Engineer: The site on this bacterial nucleotidyltransferase is mostly helical, with nonpolar and aromatic side chains lying among charged ones. How does a 70-residue minibinder cover the greasy parts while accommodating the charges?

The target sequence is: MPLDLSSLHKALAALKELAEKAENDAVMGQLDETLRKGIRAGVILYFEFTYELCWKLLKCWLEANQAKGMMLGITHKELFRLGAEHGLIDDPERWWFFHECRNRTSHTYNLEIAEEVYDAAIEFIPYAETLYAGLEQRNS

The starting binder is: DDKKKLRREILDMIIKPLAELIDFIEDDDDDDDDEVLDFILGRAKIMKRIFKPEKDGNRDEAFDFFFAIV

This is the structural model for those sequences.
Amino acid sequence: MPLDLSSLHKALAALKELAEKAENDAVMGQLDETLRKGIRAGVILYFEFTYELCWKLLKCWLEANQAKGMMLGITHKELFRLGAEHGLIDDPERWWFFHECRNRTSHTYNLEIAEEVYDAAIEFIPYAETLYAGLEQRNS
Amino acid sequence: DDKKKLRREILDMIIKPLAELIDFIEDDDDDDDDEVLDFILGRAKIMKRIFKPEKDGNRDEAFDFFFAIV
Repeated sequence: MPLDLSSLHKALAALKELAEKAENDAVMGQLDETLRKGIRAGVILYFEFTYELCWKLLKCWLEANQAKGMMLGITHKELFRLGAEHGLIDDPERWWFFHECRNRTSHTYNLEIAEEVYDAAIEFIPYAETLYAGLEQRNS
Repeated sequence: DDKKKLRREILDMIIKPLAELIDFIEDDDDDDDDEVLDFILGRAKIMKRIFKPEKDGNRDEAFDFFFAIV
């Protein structure tokens, strides 16, 4: 059964488009502080959405393509290692780093942490693109 | 005028995808991350509130909530 990747595609597109503006100093220089904060908050938020969709769709794919009992109670670390075994992700330890960044936004509230998660969100984009492309190819 | 066009473009990029993504995540029945999902959804709803044109409340205070709350 093919996976529905439409929500991941939309979340990743939203992350990419907003990150493009956020990384453009000329664009950011034209904005008031409220919009600059909004863009960076949006990048972090869409990173969180995109990450959630990535690991859940990876898990769904693995459940359909492995013995179903293997996936019961699987940890995120095990999920990423299994995803790497199937060639869907390249670097499971870096995926664990992104997992930790997602968790930091739910427990910590200072600007320094937000900037660190923002940087992680930018780095995450090509990892998410690789997973999306791998899942899309396997839907054929 | 160019600044207003850019401002509108940025607002659309932030707001436009939110409703569909919120609905998708809310329909998820994954037990493992309910607390994390609730946190993400709460922040998404705050973001929608901050940038809604009809809500002219203090956006700086709402951003403080977005970055500062548990």

Analyst: Every structure and every effect on binding here is computed, not measured. Edits are always to the binder, and each mutant is built from and compared with the current lead, initially the starting design.

Engineer: Would R to Q at position 7, L to D at 21 and D to T at 32 be a gain or a loss?

Analyst: A predicted loss, with no reliable placement on the target. In the binder's first helix, R7 forms a salt bridge with target D32, and L21 rests against target A11, Y46 and F49. Burying aspartate there is plausibly costly, though the edits aren't separated.

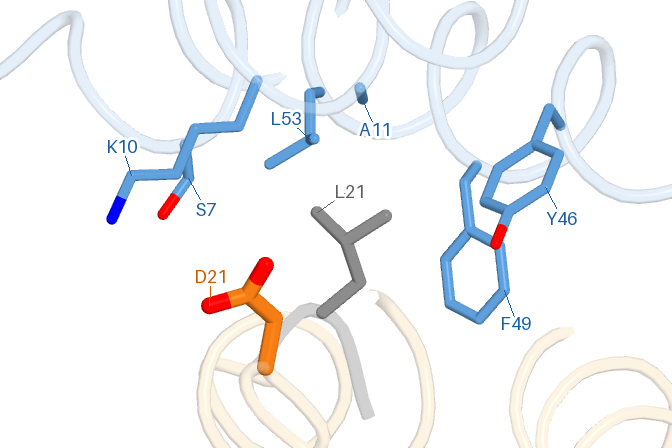
L to D at position 21, overlaid on the earlier pose near target A11, Y46 and F49, with the old side chain gray, the new orange and target residues blue. Here and below, any dashes link polar atoms that lie close in one sampled model; the text follows the consensus of the predictions, so the two can differ.

Engineer: Is binding worse after L to Y at position 18, M to L at 47 and F to E at 51?

Analyst: Yes, it is predicted to be worse, and the pose is uncertain. L18 meets target Y46, while in the second helix M47 covers target A41 and L45, and F51 skims target L35 and G38. Extra bulk or charge may suit these nonpolar surroundings poorly.

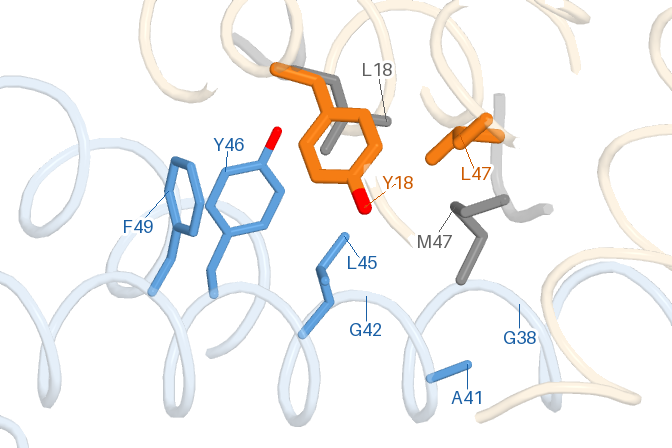
L to Y at position 18 and M to L at 47, with target A41, L45 and Y46.

Engineer: How does a mutant with E to D at position 9, L to V at 21 and F to Q at 63 rank?

Analyst: Level with the current lead in the predictions. D9 loses the salt bridge to target K21, and Q63, in the third helix, trades broader packing for a hydrogen bond to target T34. V21 still reaches target A11 and F49, suggesting a smaller nonpolar residue can serve.

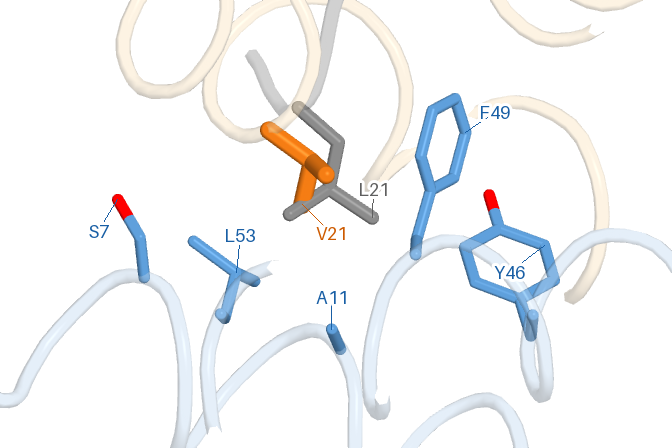
L to V at position 21, with target A11, Y46 and F49.

Engineer: What is expected from L to E at position 6, R to Y at 59 and A to E at 68?

Analyst: Probably unchanged binding. Position 6 gives up its packing against target Q30 and L31, loop residue 59 loosens from target T34, and 68 loses a glancing contact with target Y109. These contacts appear dispensable.

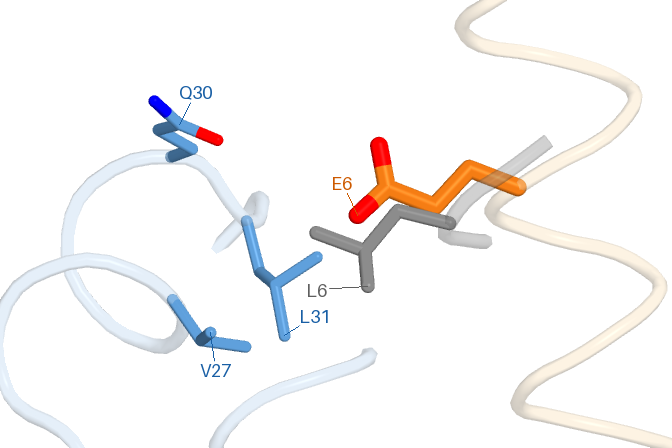
L to E at position 6, with target V27, Q30 and L31.

Engineer: Describe predicted affinity after I to M at position 10, F to E at 63 and F to R at 67.

Analyst: Predicted affinity holds steady. M10 adds target L31 and L35 to its contacts, E63 swaps packing for a salt bridge with target K37, and R67 leaves target A41. Gains and losses may cancel.

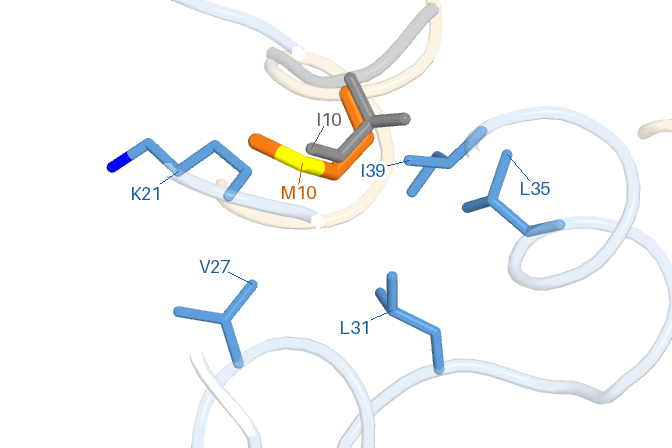
I to M at position 10, with target K21, L31, L35 and I39.

Engineer: Do I to F at position 22, I to N at 69 and V to F at 70 improve recognition?

Analyst: No, predicted recognition worsens, and no dependable pose emerges. Beforehand, I22 only grazes target F49, I69 has no lasting contact, and terminal V70 leans on target Y109. Those contacts don't explain the loss.

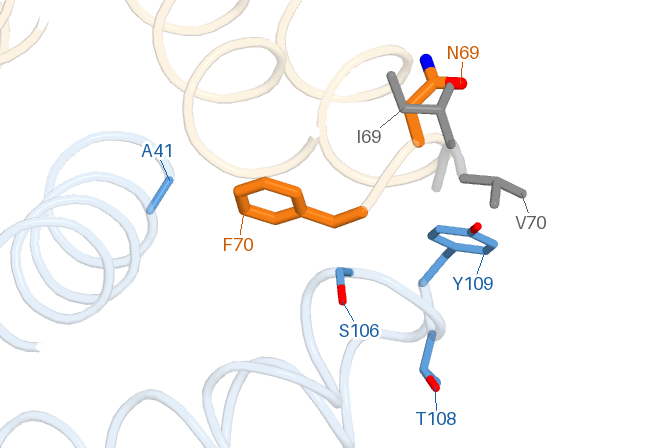
V to F at position 70 and I to N at 69, overlaid on the earlier pose near target T108 and Y109.

Engineer: Would P to L at position 17 be a gain or a loss?

Analyst: A large predicted gain, and this becomes the current lead. L17 keeps proline's contacts with target A14 and Y46 and adds target L18. The pose shifts, and the backbone at binder positions 17 and 21 now hydrogen-bonds to target Y46. Proline lacks an amide hydrogen and disrupts helices, so leucine probably helps the first helix settle while covering more nonpolar surface.

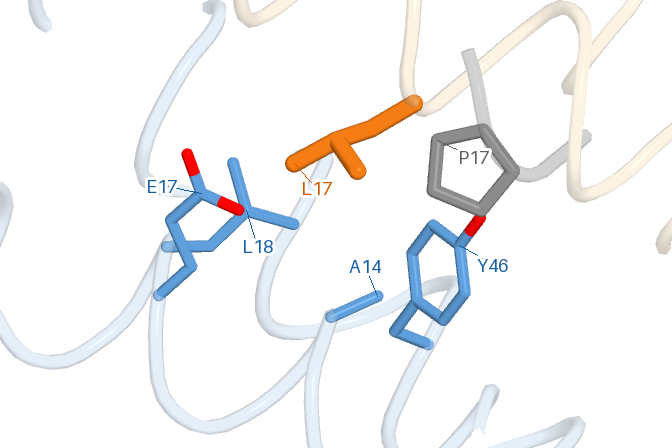
P to L at position 17, with target A14, L18 and Y46.

Engineer: Is binding worse after R to Q at position 7, I to G at 25 and R to E at 43?

Analyst: Yes, worse by prediction. Q7 replaces the salt bridge to target D32 with a hydrogen bond to its backbone. G25 loses target F49, and glycine favors helices poorly. E43 puts a negative charge beside target E48, formerly arginine's partner. Any of these could contribute.

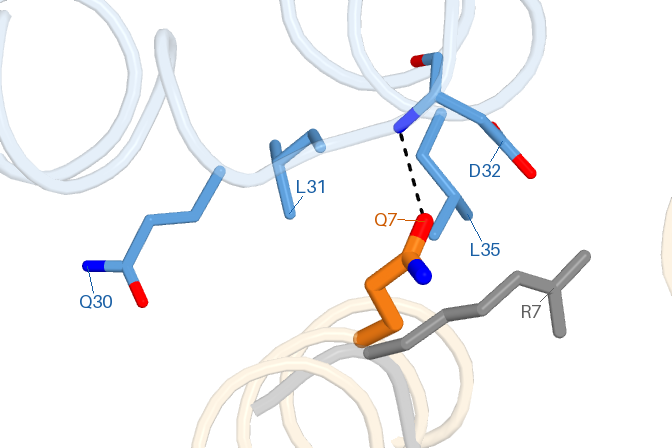
R to Q at position 7, with target L31, D32 and L35.

Engineer: Where does D to E at position 28 rank?

Analyst: Level with the current lead, as modelled. At the end of the first helix, D28 has no persistent contact in this pose, and the longer glutamate merely brushes target L53.

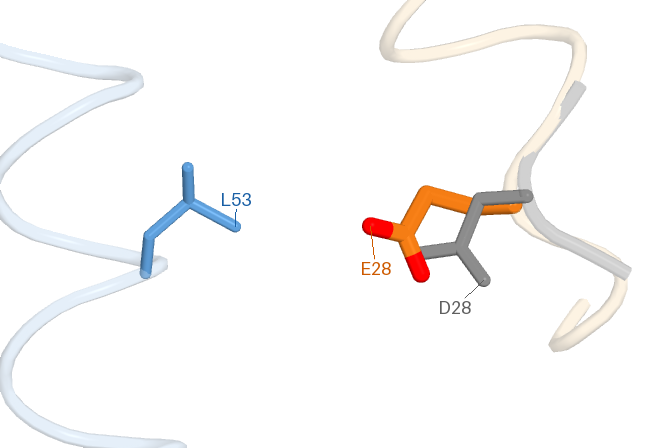
D to E at position 28, with target L53.

Engineer: What is expected from V to S at position 70?

Analyst: Probably unchanged binding. The binder's tip exchanges faint contacts with target A41 and A114 for equally faint ones with target H107 and T108, so it seems to contribute little.

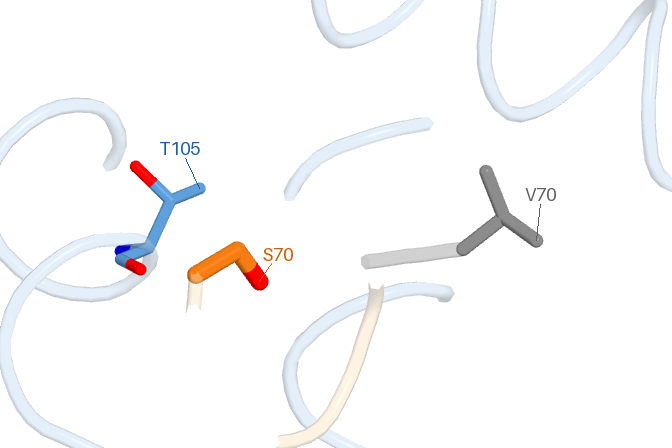
V to S at position 70, with the old binder overlaid on the new pose near target T105.

Engineer: What happens to predicted affinity with R to H at position 7, L to F at 17 and F to R at 24?

Analyst: Predicted affinity stays about the same. H7 loses the salt bridge to target D32, suggesting it isn't essential. F17 keeps leucine's contacts and adds target E17. R24 still lies against target K10 and F49, and hydrogen-bonds to the backbone of target S7.

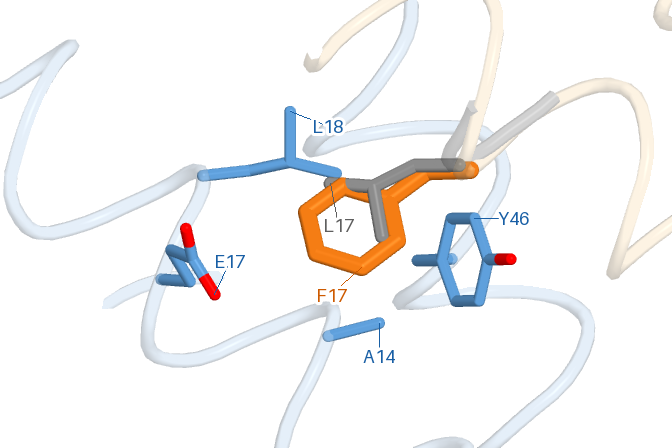
L to F at position 17, with target A14, E17, L18 and Y46.

Engineer: Do I to L at position 14, F to M at 24 and D to E at 28 improve recognition?

Analyst: Yes, predicted recognition improves, and all three carry forward into the current lead. L14 keeps target G38 and I39. Flexible M24 adds target A11 and Y46 to K10 and F49. E28 now hydrogen-bonds to target S7 and lies against F49 and L53. That edit was neutral alone, so the gain presumably needs one or both of the others.

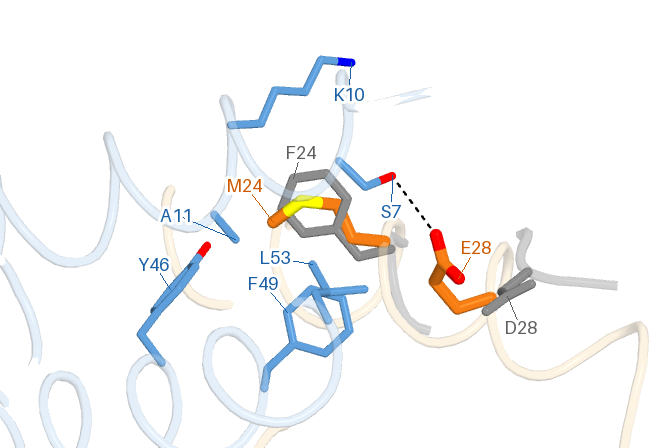
F to M at position 24 and D to E at 28, with target S7, A11, Y46, F49 and L53.

Engineer: Would V to P at position 36 be a gain or a loss?

Analyst: Neither, in the predictions. Contact with target E52 and R102 thins, while binder I40 gains target F49. Position 36 is near the start of the second helix, where proline is usually easier to accommodate than mid-helix.

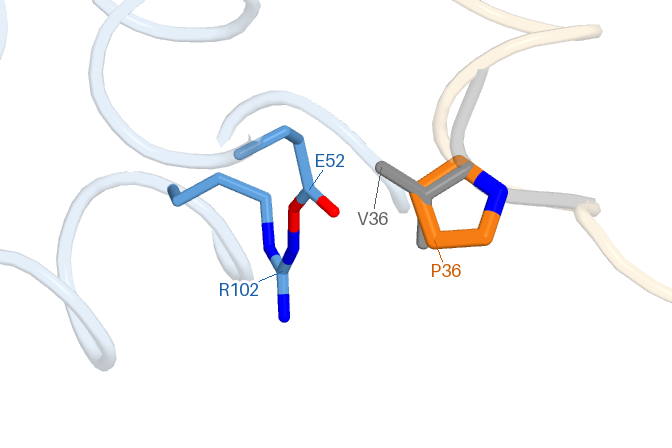
V to P at position 36, with target E52 and R102.

Engineer: Is binding worse after R to A at position 7, A to N at 44 and I to A at 69?

Analyst: Yes, it is predicted to be far worse, with no trustworthy pose. Alanine cannot keep the salt bridge to target D32, but the histidine mutant managed without it. A44 and I69 only skim target L45 and Y109. Asparagine might crowd a tight spot or weaken the helix, but the cause is unresolved.

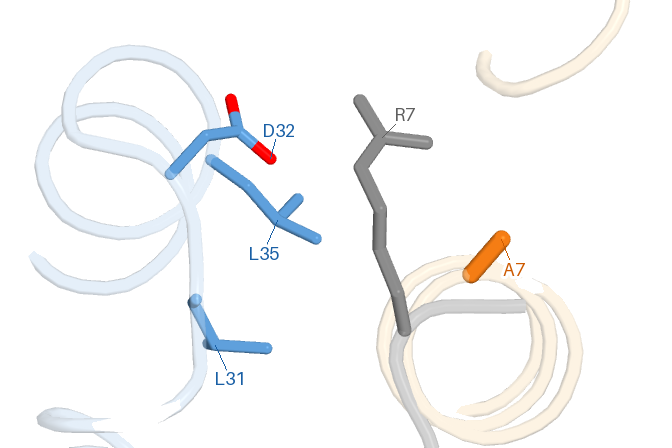
R to A at position 7, overlaid on the earlier pose near target L31, D32 and L35.

Engineer: How does a mutant with E to A at position 28, I to K at 40 and I to L at 69 rank?

Analyst: Far below the current lead in predicted binding. A28 loses target S7, F49 and L53. K40, in the second helix, gains a salt bridge with target E52 but sits near the like charge of target R102. L69 still just grazes target Y109, so I suspect the first two edits, without being able to separate them.

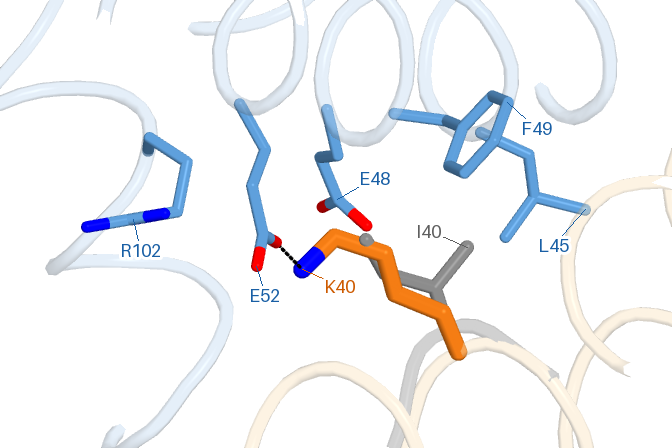
I to K at position 40, with target E48, E52 and R102.

Engineer: What is expected from K to R at position 3?

Analyst: Probably unchanged binding. Both long, positive side chains rest against target Q30 near the start of the first helix.

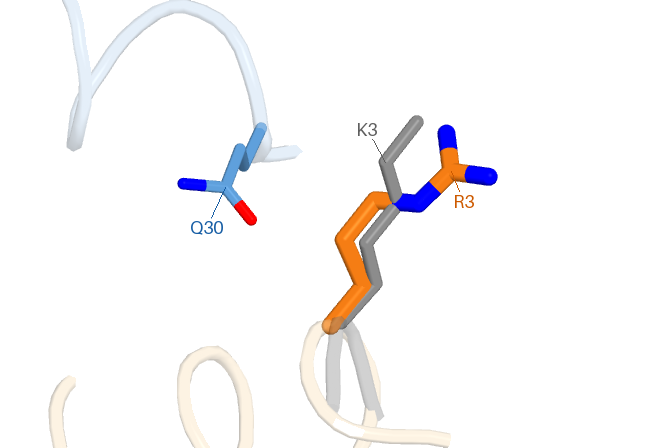
K to R at position 3, with target Q30.

Engineer: Describe predicted affinity after F to I at position 39.

Analyst: Predicted affinity holds steady. The smaller residue draws back from target S106, while binder R43 gains a hydrogen bond to the backbone of target T105. The ring appears unnecessary.

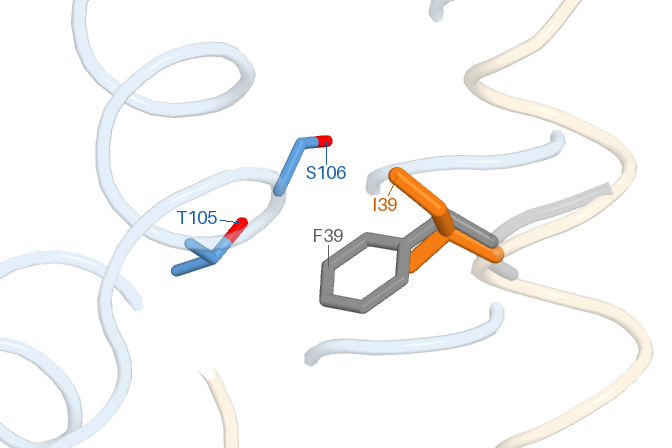
F to I at position 39, with target T105 and S106.

Engineer: Does I to H at position 69 improve recognition?

Analyst: No, predicted recognition is unaffected. Histidine makes fuller contact with target Y109 than isoleucine does, but that peripheral contact apparently adds little.

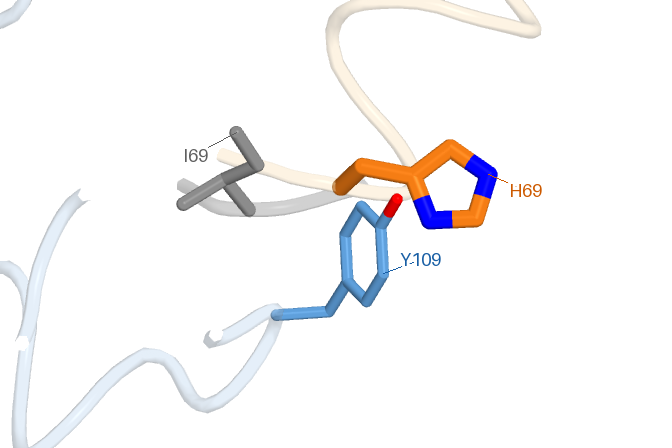
I to H at position 69, with target Y109.

Engineer: Which design is best overall?

Analyst: The one combining P to L at position 17, I to L at 14, F to M at 24 and D to E at 28. Its predicted binding is far better than the starting design's, and its modelled interface is confident.

Its sequence is: DDKKKLRREILDMLIKLLAELIDMIEDEDDDDDDEVLDFILGRAKIMKRIFKPEKDGNRDEAFDFFFAIV

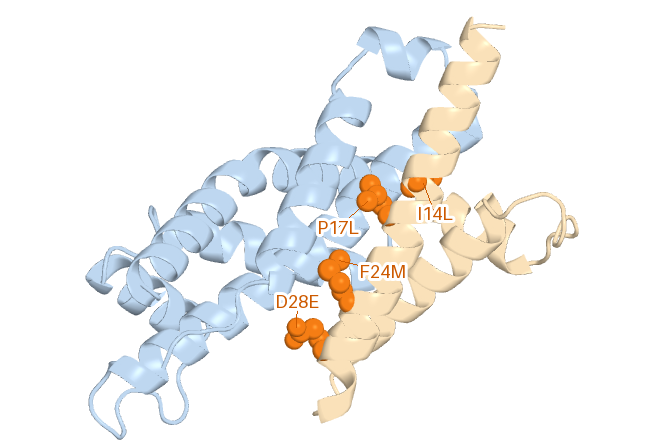
The final complex, with the target pale blue, the binder pale orange and side chains that differ from the start as orange spheres.

Engineer: What does this target want from a binder?

Analyst: The predictions favor a proline-free first helix presenting nonpolar side chains at positions 10, 14, 17, 21, 24 and 25 to the target's stretch from L35 and I39 to Y46 and F49. The clearest evidence is for leucine at 17, where phenylalanine also seems tolerated. Leucine at 14, methionine at 24 and glutamate at 28 are favored as a set. Binder R7 and R43 complement target D32 and E48, though the first pairing appears optional. Edits at 3, 36, 39 and the tip can leave predicted binding unchanged.

Avoid proline at 17. More tentatively, since they come only in combinations, avoid acids at 21, 43 and 51, glycine at 25, alanine at 28, lysine at 40 and asparagine at 44.